An isoleucine on one of the target's helices sat at the heart of this binding site, with nanobody side chains gathered around it and an exposed strand edge nearby. The target was a HicB-like antitoxin domain-containing protein from an Acidobacteriota bacterium.

Target sequence: MQLHAVQVPVSAPVLVECIFWPEDDAWKGASQELSLSVHGSNFEETKRNMEAALQIYIQSVLHNHKTRQRKRD

Starting nanobody: EVQLVESGGRLVRTGGSLRLSCAASGDTFSIYIVGWFRQAPGKEREVVAEIRWSDGSTWHADFVKGRFTISRDNAKNTVYLQMNSLKPEDTAVYYCAALLRKRSGFYLDHWGQGTQVTVSS

A model of the two together, with the target as the first chain:
């Protein structure tokens, strides 16, 4: 019996509810469900910062899950 | 509060190498992940690599795998991006950012001003 290990690419859209509002001379953004916060000088910048934060956060959740599985072994 | 300062960007030739630095100061104990991003003219900002502060584990985007390596010097609170086999399409402004972990949640508020990397010929 021969095992074949390959990497399988996955692409799936994920919708994350975010709120944005002006505050003082800036803009804020938050995902309350994920407890994630960002800020920017205008709406578009703040939205781009949220997108970056989500990307980092999602990668961290997947990696954290793999780390926890290893420690339990 | 965390402060991040990028440095090391410059003009290099195709096939060349360059190391970027991201020096962190202030409340560095809040740092959870540091990521390198880049933005080329007319393109969206994209994540290049990440390093987790607690255990040093790394992730690299497929378009830089084998060429770029993220690393950390714990003693200096500095994250590096070693860039080898540079191509013209690597021309971009490179940013570092930190995802912070606090009691109230996660925050990504701390970007540097960026450092320009230009790959010619």
């Amino acid at each position: 019996m021969q095992l074949h290990a390959v990497q399988v690419p996955v692409s799936a859209p994920v919708l994350v509810e975010c709120i944005f509002w002006p505050e003082d001379d800036a803009w804020k953004g938050a995902s309350q469900e994920l407890s994630l916060s960002v800020h920017g000088s205008n709406f578009e910048e703040t939205k781009r910062n949220m997108e970056a934060a989500l990307q980092i956060y999602i990668q961290s959740v997947l990696h954290n899950h793999k780390t926890r599985q290893r420690k339990r072994d | 509060e965390v402060q991040l300062v990028e440095s090391g960007g410059r003009l290099v030739r195709t096939g060349g190498s360059l190391r970027l630095s991201c020096a962190a100061s202030g409340d560095t104990f809040s740092i959870y992940i540091v990521g390198w991003f880049r933005q080329a003219p007319g393109k969206e900002r994209e994540v290049v690599a990440e390093i987790r502060w607690s255990d040093g584990s790394t992730w690299h985007a497929d378009f830089v795998k084998g060429r770029f390596t993220i690393s950390r010097d714990n003693a200096k609170n500095t994250v590096y991006l070693q860039m080898n086999s540079l191509k013209p399409e690597d021309t971009a402004v490179y940013y570092c950012a930190a995802l912070l972990r606090k009691r109230s949640g996660f925050y990504l508020d701390h970007w540097g001003q960026g450092t320009q990397v230009t790959v010619s010929s």

That isoleucine was target Ile56, and the strand, target Ser35 to His39, paired with the nanobody's CDR3 loop. Numbering is sequential along each chain, not an antibody scheme, and residues belong to the binder unless marked as the target's.

Every structure and outcome here came from a computer prediction, with no experiment behind it. A script made each variant by swapping residues in the best design so far, the incumbent.

## Variant 1: positions 33, 59 and 109

The first variant combined p.Ile33Glu, p.Trp59Ser and p.Asp109Asn. Ile33 in CDR1 had rested against target Ile56 and Ser60, Trp59 in CDR2 against target Gln59, and Asp109 in CDR3 had hydrogen-bonded to target His39.

The predicted binding outcome, compared with the starting design, was a loss. The variant could not be placed reliably. Giving up hydrophobic cover on the helix may have hurt, though no swap could be singled out.

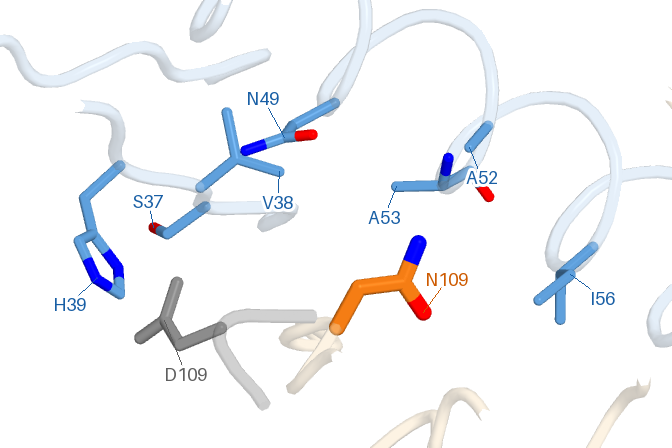
The p.Asp109Asn swap overlaid on the earlier pose, with the old side chain gray, the new one orange, and target residues including Ser37 and His39 blue. In every panel, a dashed line is a polar contact in that particular model; some don't hold up in repeat predictions, and the text doesn't count them.

## Variant 2: positions 52, 106 and 108

Next came p.Arg52Met, p.Phe106Arg and p.Leu108Phe. Arg52 in CDR2 had grazed target Ser60, His63 and Asn64. In CDR3, Phe106 and Leu108 had made backbone hydrogen bonds to the strand, with Phe106 also touching target Leu36 and Tyr57, and Leu108 target Ala53.

With these swaps, the modelled complex was weaker. Its geometry was uncertain, but a charge beside target Leu36 was one plausible cost.

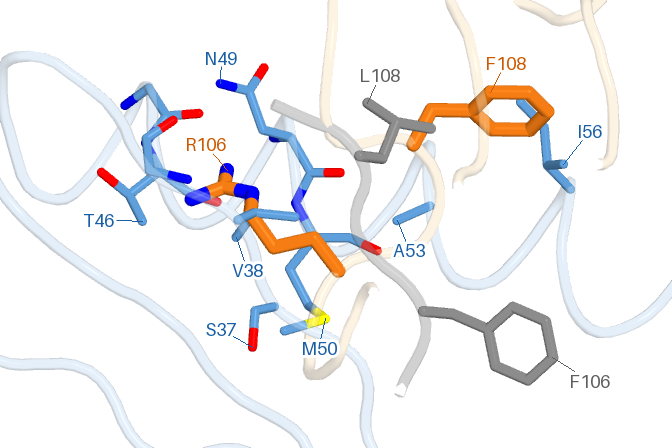
The p.Phe106Arg and p.Leu108Phe swaps on the earlier pose, with target Ser37, Ala53 and Ile56.

## Variant 3: positions 104, 105 and 108

This variant carried p.Ser104Phe, p.Gly105Ala and p.Leu108Thr, all in CDR3. Ser104 and Gly105 had only brushed target Ser35, while Leu108 met target Ser37 and Ala53.

It was expected to bind less tightly than the incumbent. No dependable contacts emerged, though added bulk and the loss of a flexible glycine could have reshaped the loop.

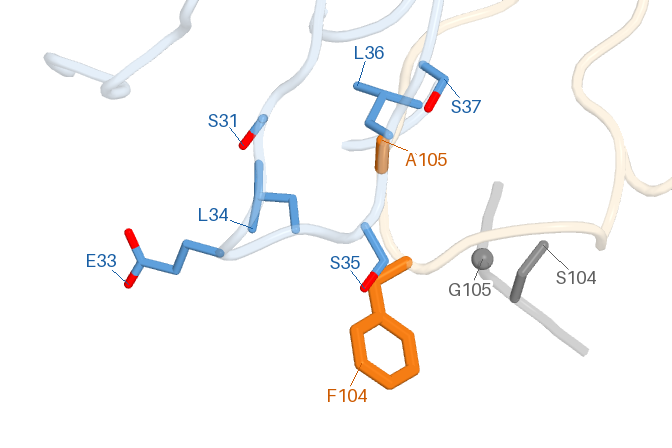
The p.Ser104Phe and p.Gly105Ala swaps on the earlier pose, near target Leu34, Ser35 and Leu36.

## Variant 4: position 99

The single swap p.Leu99Val shortened a CDR3 side chain that had leaned on target Ile56 and Tyr57.

Predicted affinity was reduced, and the binding arrangement was unresolved. Valine branches closer to the backbone and perhaps could not reach that hydrophobic patch.

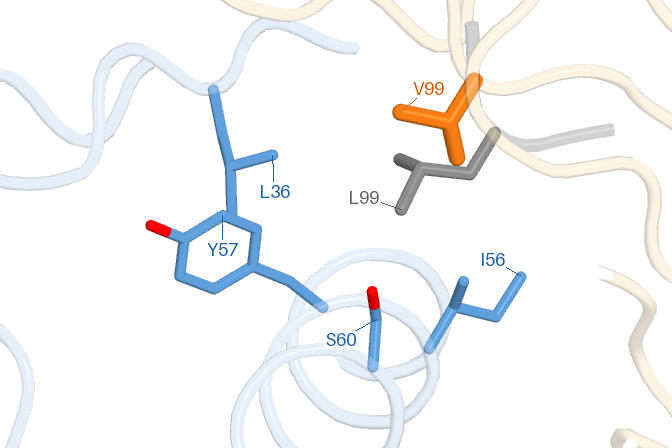
The p.Leu99Val swap with target Leu36, Ile56, Tyr57 and Ser60.

## Variant 5: position 108

Here p.Leu108Phe came alone, replacing the leucine between target Ser37 on the strand and Ala53 on the helix.

The nanobody became a weaker predicted binder, with no trustworthy placement. Both side chains are hydrophobic, so shape may have been the difficulty.

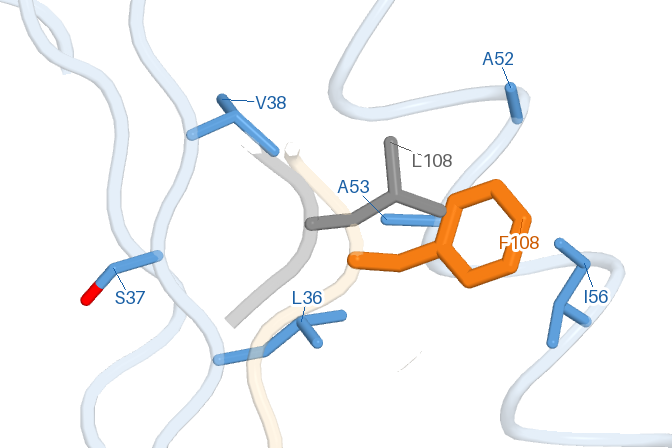
The p.Leu108Phe swap on the earlier pose, with target Ser37, Ala53 and Ile56.

## Variant 6: positions 55, 108 and 109

The swaps were p.Asp55Pro, p.Leu108Thr and p.Asp109Asn. Asp55 in CDR2 had no regular partner, whereas Leu108 and Asp109 had bonded to target Ser37 and His39, respectively.

Against the incumbent, the computed outcome was a loss. Without a reliable structure, disturbed strand contacts could not be separated from the proline's effect.

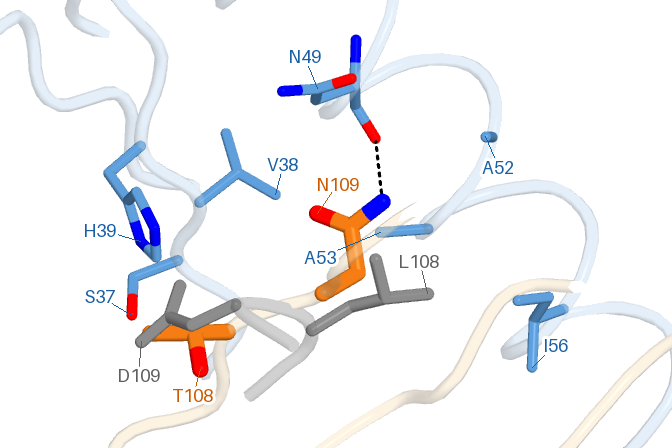
The p.Asp109Asn and p.Leu108Thr swaps with target Ser37, His39 and Ala53.

## Variant 7: positions 57 and 108

This variant paired p.Ser57Ala with p.Leu108Ile. Ser57 in CDR2 had touched target His63, and Leu108 target Ser37 and Ala53.

When both were introduced, the predicted complex was weaker and its contacts unclear. Even conservative swaps can matter: the missing hydroxyl or the relocated branch might have been responsible.

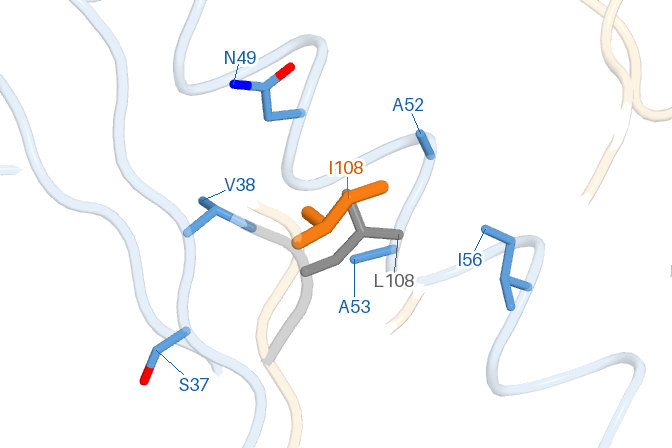
The p.Leu108Ile swap with target Val38, Ala53 and Ile56.

## Variant 8: positions 29, 52 and 108

Here p.Phe29Ser joined p.Arg52Asn and p.Leu108His. Phe29 in CDR1 had made no lasting contact, Arg52 had skimmed the helix, and Leu108 had bridged target Ser37 and Ala53.

The variant was predicted to bind far more tightly and became the incumbent, carrying all three swaps forward. His108 hydrogen-bonded to target Ser37 and His39 and lay against target Val38. Ser29 still had no steady partner, Asn52 just reached target Asn64, and Tyr32 gained a hydrogen bond to target Ser60.

The loop also appeared to slip by one residue, as the backbone pairing passed from positions 106 and 108 to Tyr107 and Asp109. Histidine's polar ring may have favored this register by bonding to the strand's polar side chains, although its contribution was not isolated.

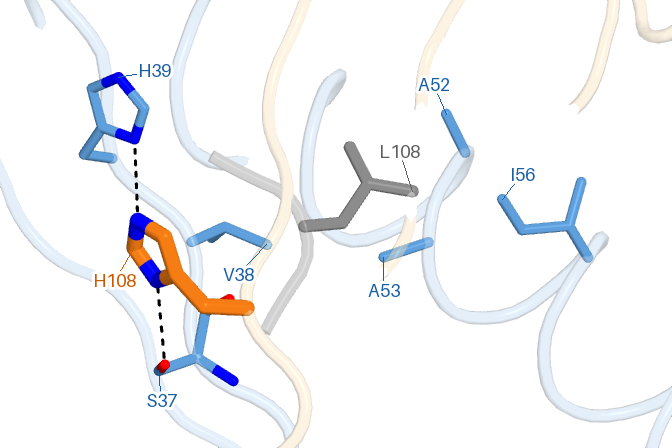
The p.Leu108His swap with target Ser37, Val38 and His39.

## Variant 9: positions 107 and 109

Next were p.Tyr107Asn and p.Asp109Gln. Tyr107 had paired with the backbone of target Ser35 and Ser37 and touched target Leu36 and Tyr57. Asp109 had bonded to target Ser37 and His39 and touched target Val38.

Computed affinity was sharply reduced, with no settled binding mode. A small amide at 107 may have left the hydrophobic patch uncovered.

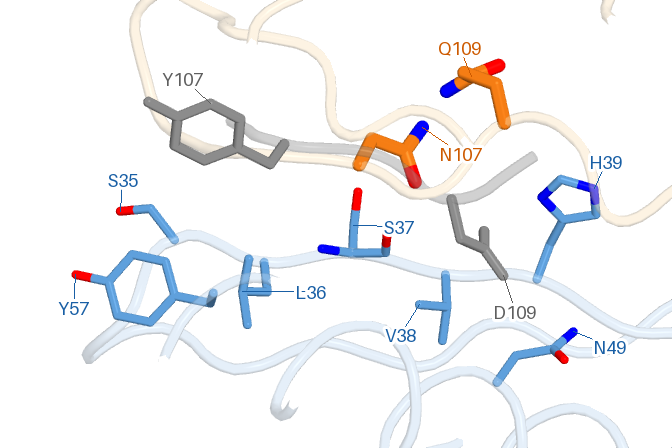
The p.Tyr107Asn and p.Asp109Gln swaps with target Leu36, His39 and Tyr57.

## Variant 10: positions 59 and 109

The pair p.Trp59Glu and p.Asp109Thr replaced the ring against target Gln59 and the aspartate bonded to target Ser37 and His39.

The nanobody became a much weaker binder in the prediction. Its position was uncertain, and losing either the broad ring or the aspartate's bonds could have contributed.

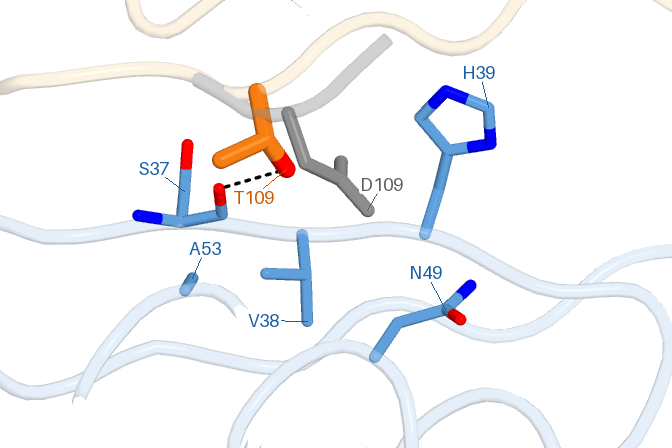
The p.Asp109Thr swap with target Ser37, Val38 and His39.

## Variant 11: positions 33, 106 and 108

This variant brought p.Ile33Ser, p.Phe106Asn and p.His108Pro. Ile33 had contacted target Ile56 and Ser60, Phe106 target Gln32, Ser35 and Leu36, and His108 target Ser37 through His39.

The predicted outcome against the incumbent was a large loss, with no credible docking. Proline cannot make histidine's hydrogen bonds and tends to disrupt strands, while the other swaps removed hydrophobic surface, so all three were suspects.

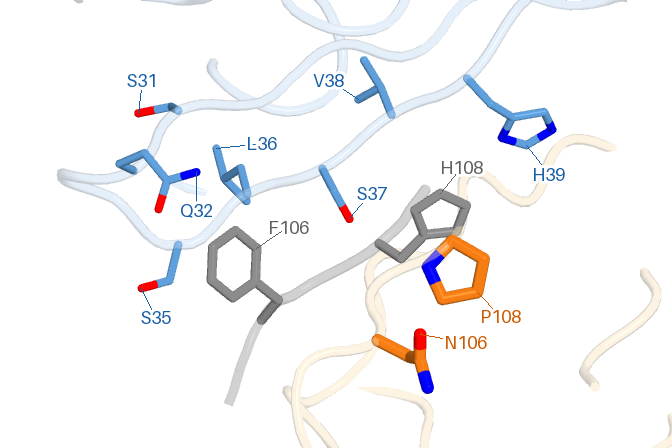
The p.Phe106Asn and p.His108Pro swaps on the earlier pose, with target Gln32, Ser37 and His39.

## Variant 12: position 107

The lone swap p.Tyr107Leu changed the residue that paired with target Ser35 and Ser37 and covered target Leu36 and Tyr57.

With leucine in place, the modelled complex was tighter, making this the incumbent. Leu107 kept all those contacts, and Phe106 additionally reached target Ser37. A compact hydrophobic side chain probably fitted better between strand and helix.

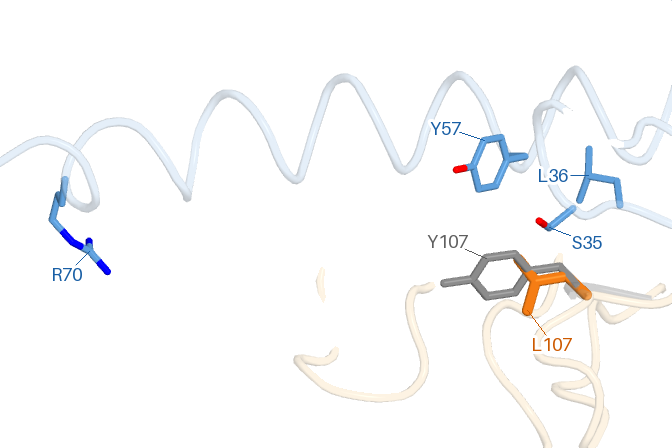
The p.Tyr107Leu swap with target Ser35, Leu36 and Tyr57.

## Variant 13: position 103

The swap p.Arg103Pro altered a CDR3 residue with no consistent target contact.

The variant was expected to bind far less tightly, and it could not be positioned with confidence. Contacts did not explain this, but proline's restricted backbone may have distorted the loop.

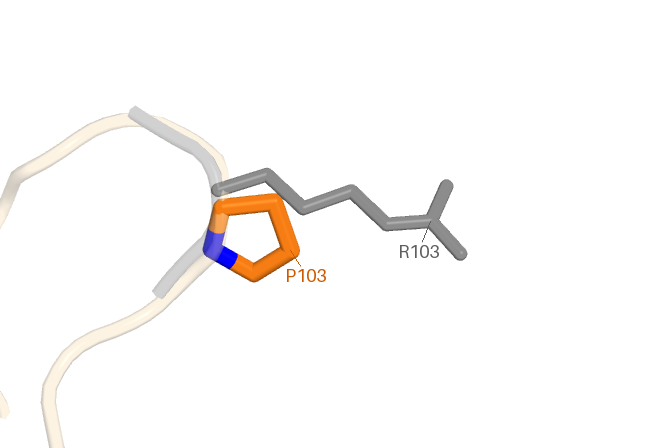
The p.Arg103Pro swap on the earlier pose, with no target residue close enough to draw.

## Variant 14: positions 106 and 107

Together, p.Phe106Asp and p.Leu107His changed neighbors that had both touched target Leu36, with Phe106 extending to target Gln32 and Leu107 to target Tyr57.

Predicted affinity was greatly reduced. The new contacts were undetermined, but charged or polar groups likely suited this hydrophobic patch poorly.

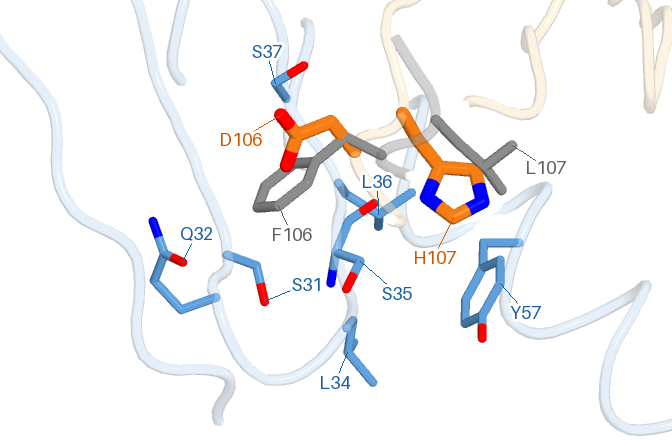
The p.Leu107His and p.Phe106Asp swaps on the earlier pose, with target Gln32, Leu36 and Tyr57.

## Variant 15: positions 50, 55 and 106

The swaps were p.Glu50Gln, p.Asp55Asn and p.Phe106His. Glu50 in CDR2 had met target Ile56 and Gln59 and bonded to the backbone of target Ser60. Asp55 had grazed target His63, and Phe106 had lain along the strand.

The nanobody became a far weaker predicted binder, without a clear orientation. Another polar replacement for Phe106 was a possible cause, though again it had company.

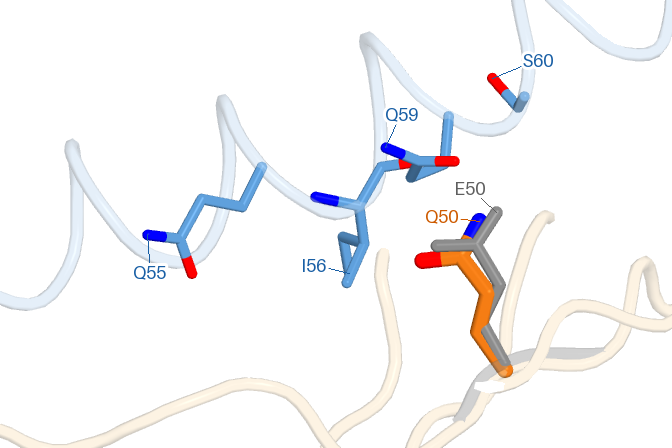
The p.Glu50Gln swap on the earlier pose, with target Ile56, Gln59 and Ser60.

## Variant 16: position 109

On its own, p.Asp109Ser trimmed the residue that had bonded to target Ser37 and His39 and touched target Val38.

The computed binding outcome was a large loss. Ser109 kept only the backbone bond to target Ser37, suggesting that serine gave up contacts and offered nothing in exchange. Elsewhere, Glu50 left target Ile56, and Arg45 lost its bond to the backbone of target Arg48 and sat near that residue's like charge.

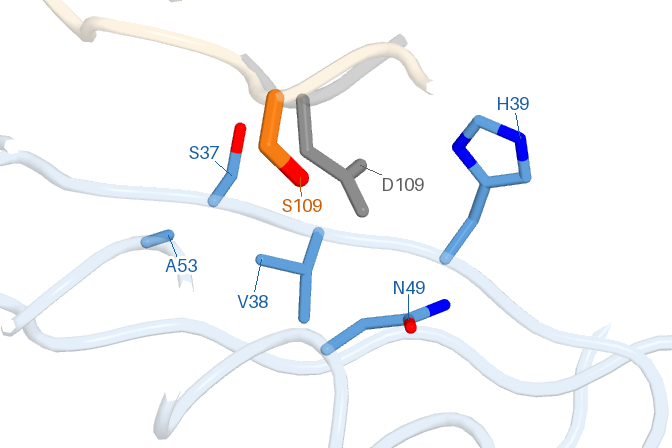
The p.Asp109Ser swap with target Ser37, Val38 and His39.

## Variant 17: positions 50 and 109

This variant combined p.Glu50Gln and p.Asp109Phe. Glu50 had engaged target Ile56, Gln59 and Ser60, and Asp109 target Ser37 through His39.

With both introduced, the predicted complex was tighter, and the variant became the incumbent. Phe109 kept the backbone bond to target Ser37 but traded the other strand contacts for target Ala52, Ala53 and Ile56. Gln50 stayed against target Ile56 and Gln59, now bonding to the former's backbone. Asn52 and Trp111 gained hydrogen bonds to target Asn64 and Asn49, respectively, while Arg45 lost its bonds to target Arg48 and Asn49, and Leu99 left target Ala53.

The ring plausibly repaid the aspartate's lost bonds by burying helix surface, as serine could not, though the credit could not be divided between the swaps.

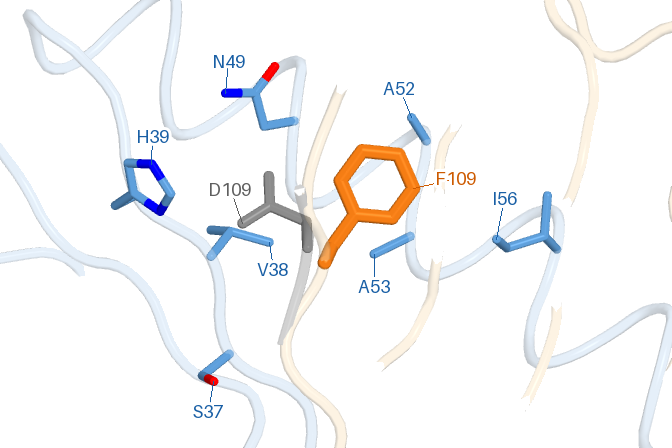
The p.Asp109Phe swap with target Ser37, Ala52, Ala53 and Ile56.

## What the target wanted

Variant 17 was the best overall, carrying p.Phe29Ser, p.Glu50Gln, p.Arg52Asn, p.Tyr107Leu, p.Leu108His and p.Asp109Phe. It was predicted to bind far better than the start, with moderate confidence in its interface.

Final nanobody: EVQLVESGGRLVRTGGSLRLSCAASGDTSSIYIVGWFRQAPGKEREVVAQINWSDGSTWHADFVKGRFTISRDNAKNTVYLQMNSLKPEDTAVYYCAALLRKRSGFLHFHWGQGTQVTVSS

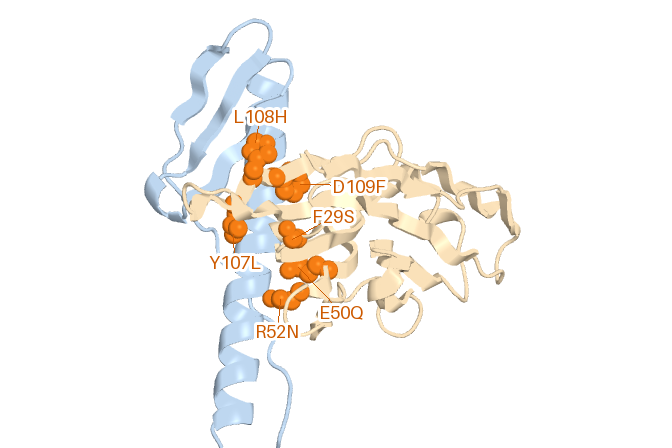
The whole final complex, with the target pale blue, the binder pale orange, and side chains that differ from the start as orange spheres.

The predictions favored a CDR3 that paired its backbone with target Ser35 and Ser37 and alternated its side chains: hydrophobic Leu107 toward target Leu36 and Tyr57, polar His108 toward target Ser37 and His39, and aromatic Phe109 toward the helix. Phe106 covered the strand, while Leu99 and framework residues Phe37 and Trp111 covered the helix around target Ala52 and Ile56. Neutral amides at 50 and 52 added hydrogen bonds, with Ile33 and Trp59 retained alongside.

The predictions disfavored shrinking Leu99 to valine, serine at 109, proline at 103 and, in the starting loop, phenylalanine at 108. Polar replacements at 33, 59, 106 and 107 also looked worth avoiding, though they were only seen in combination with other swaps.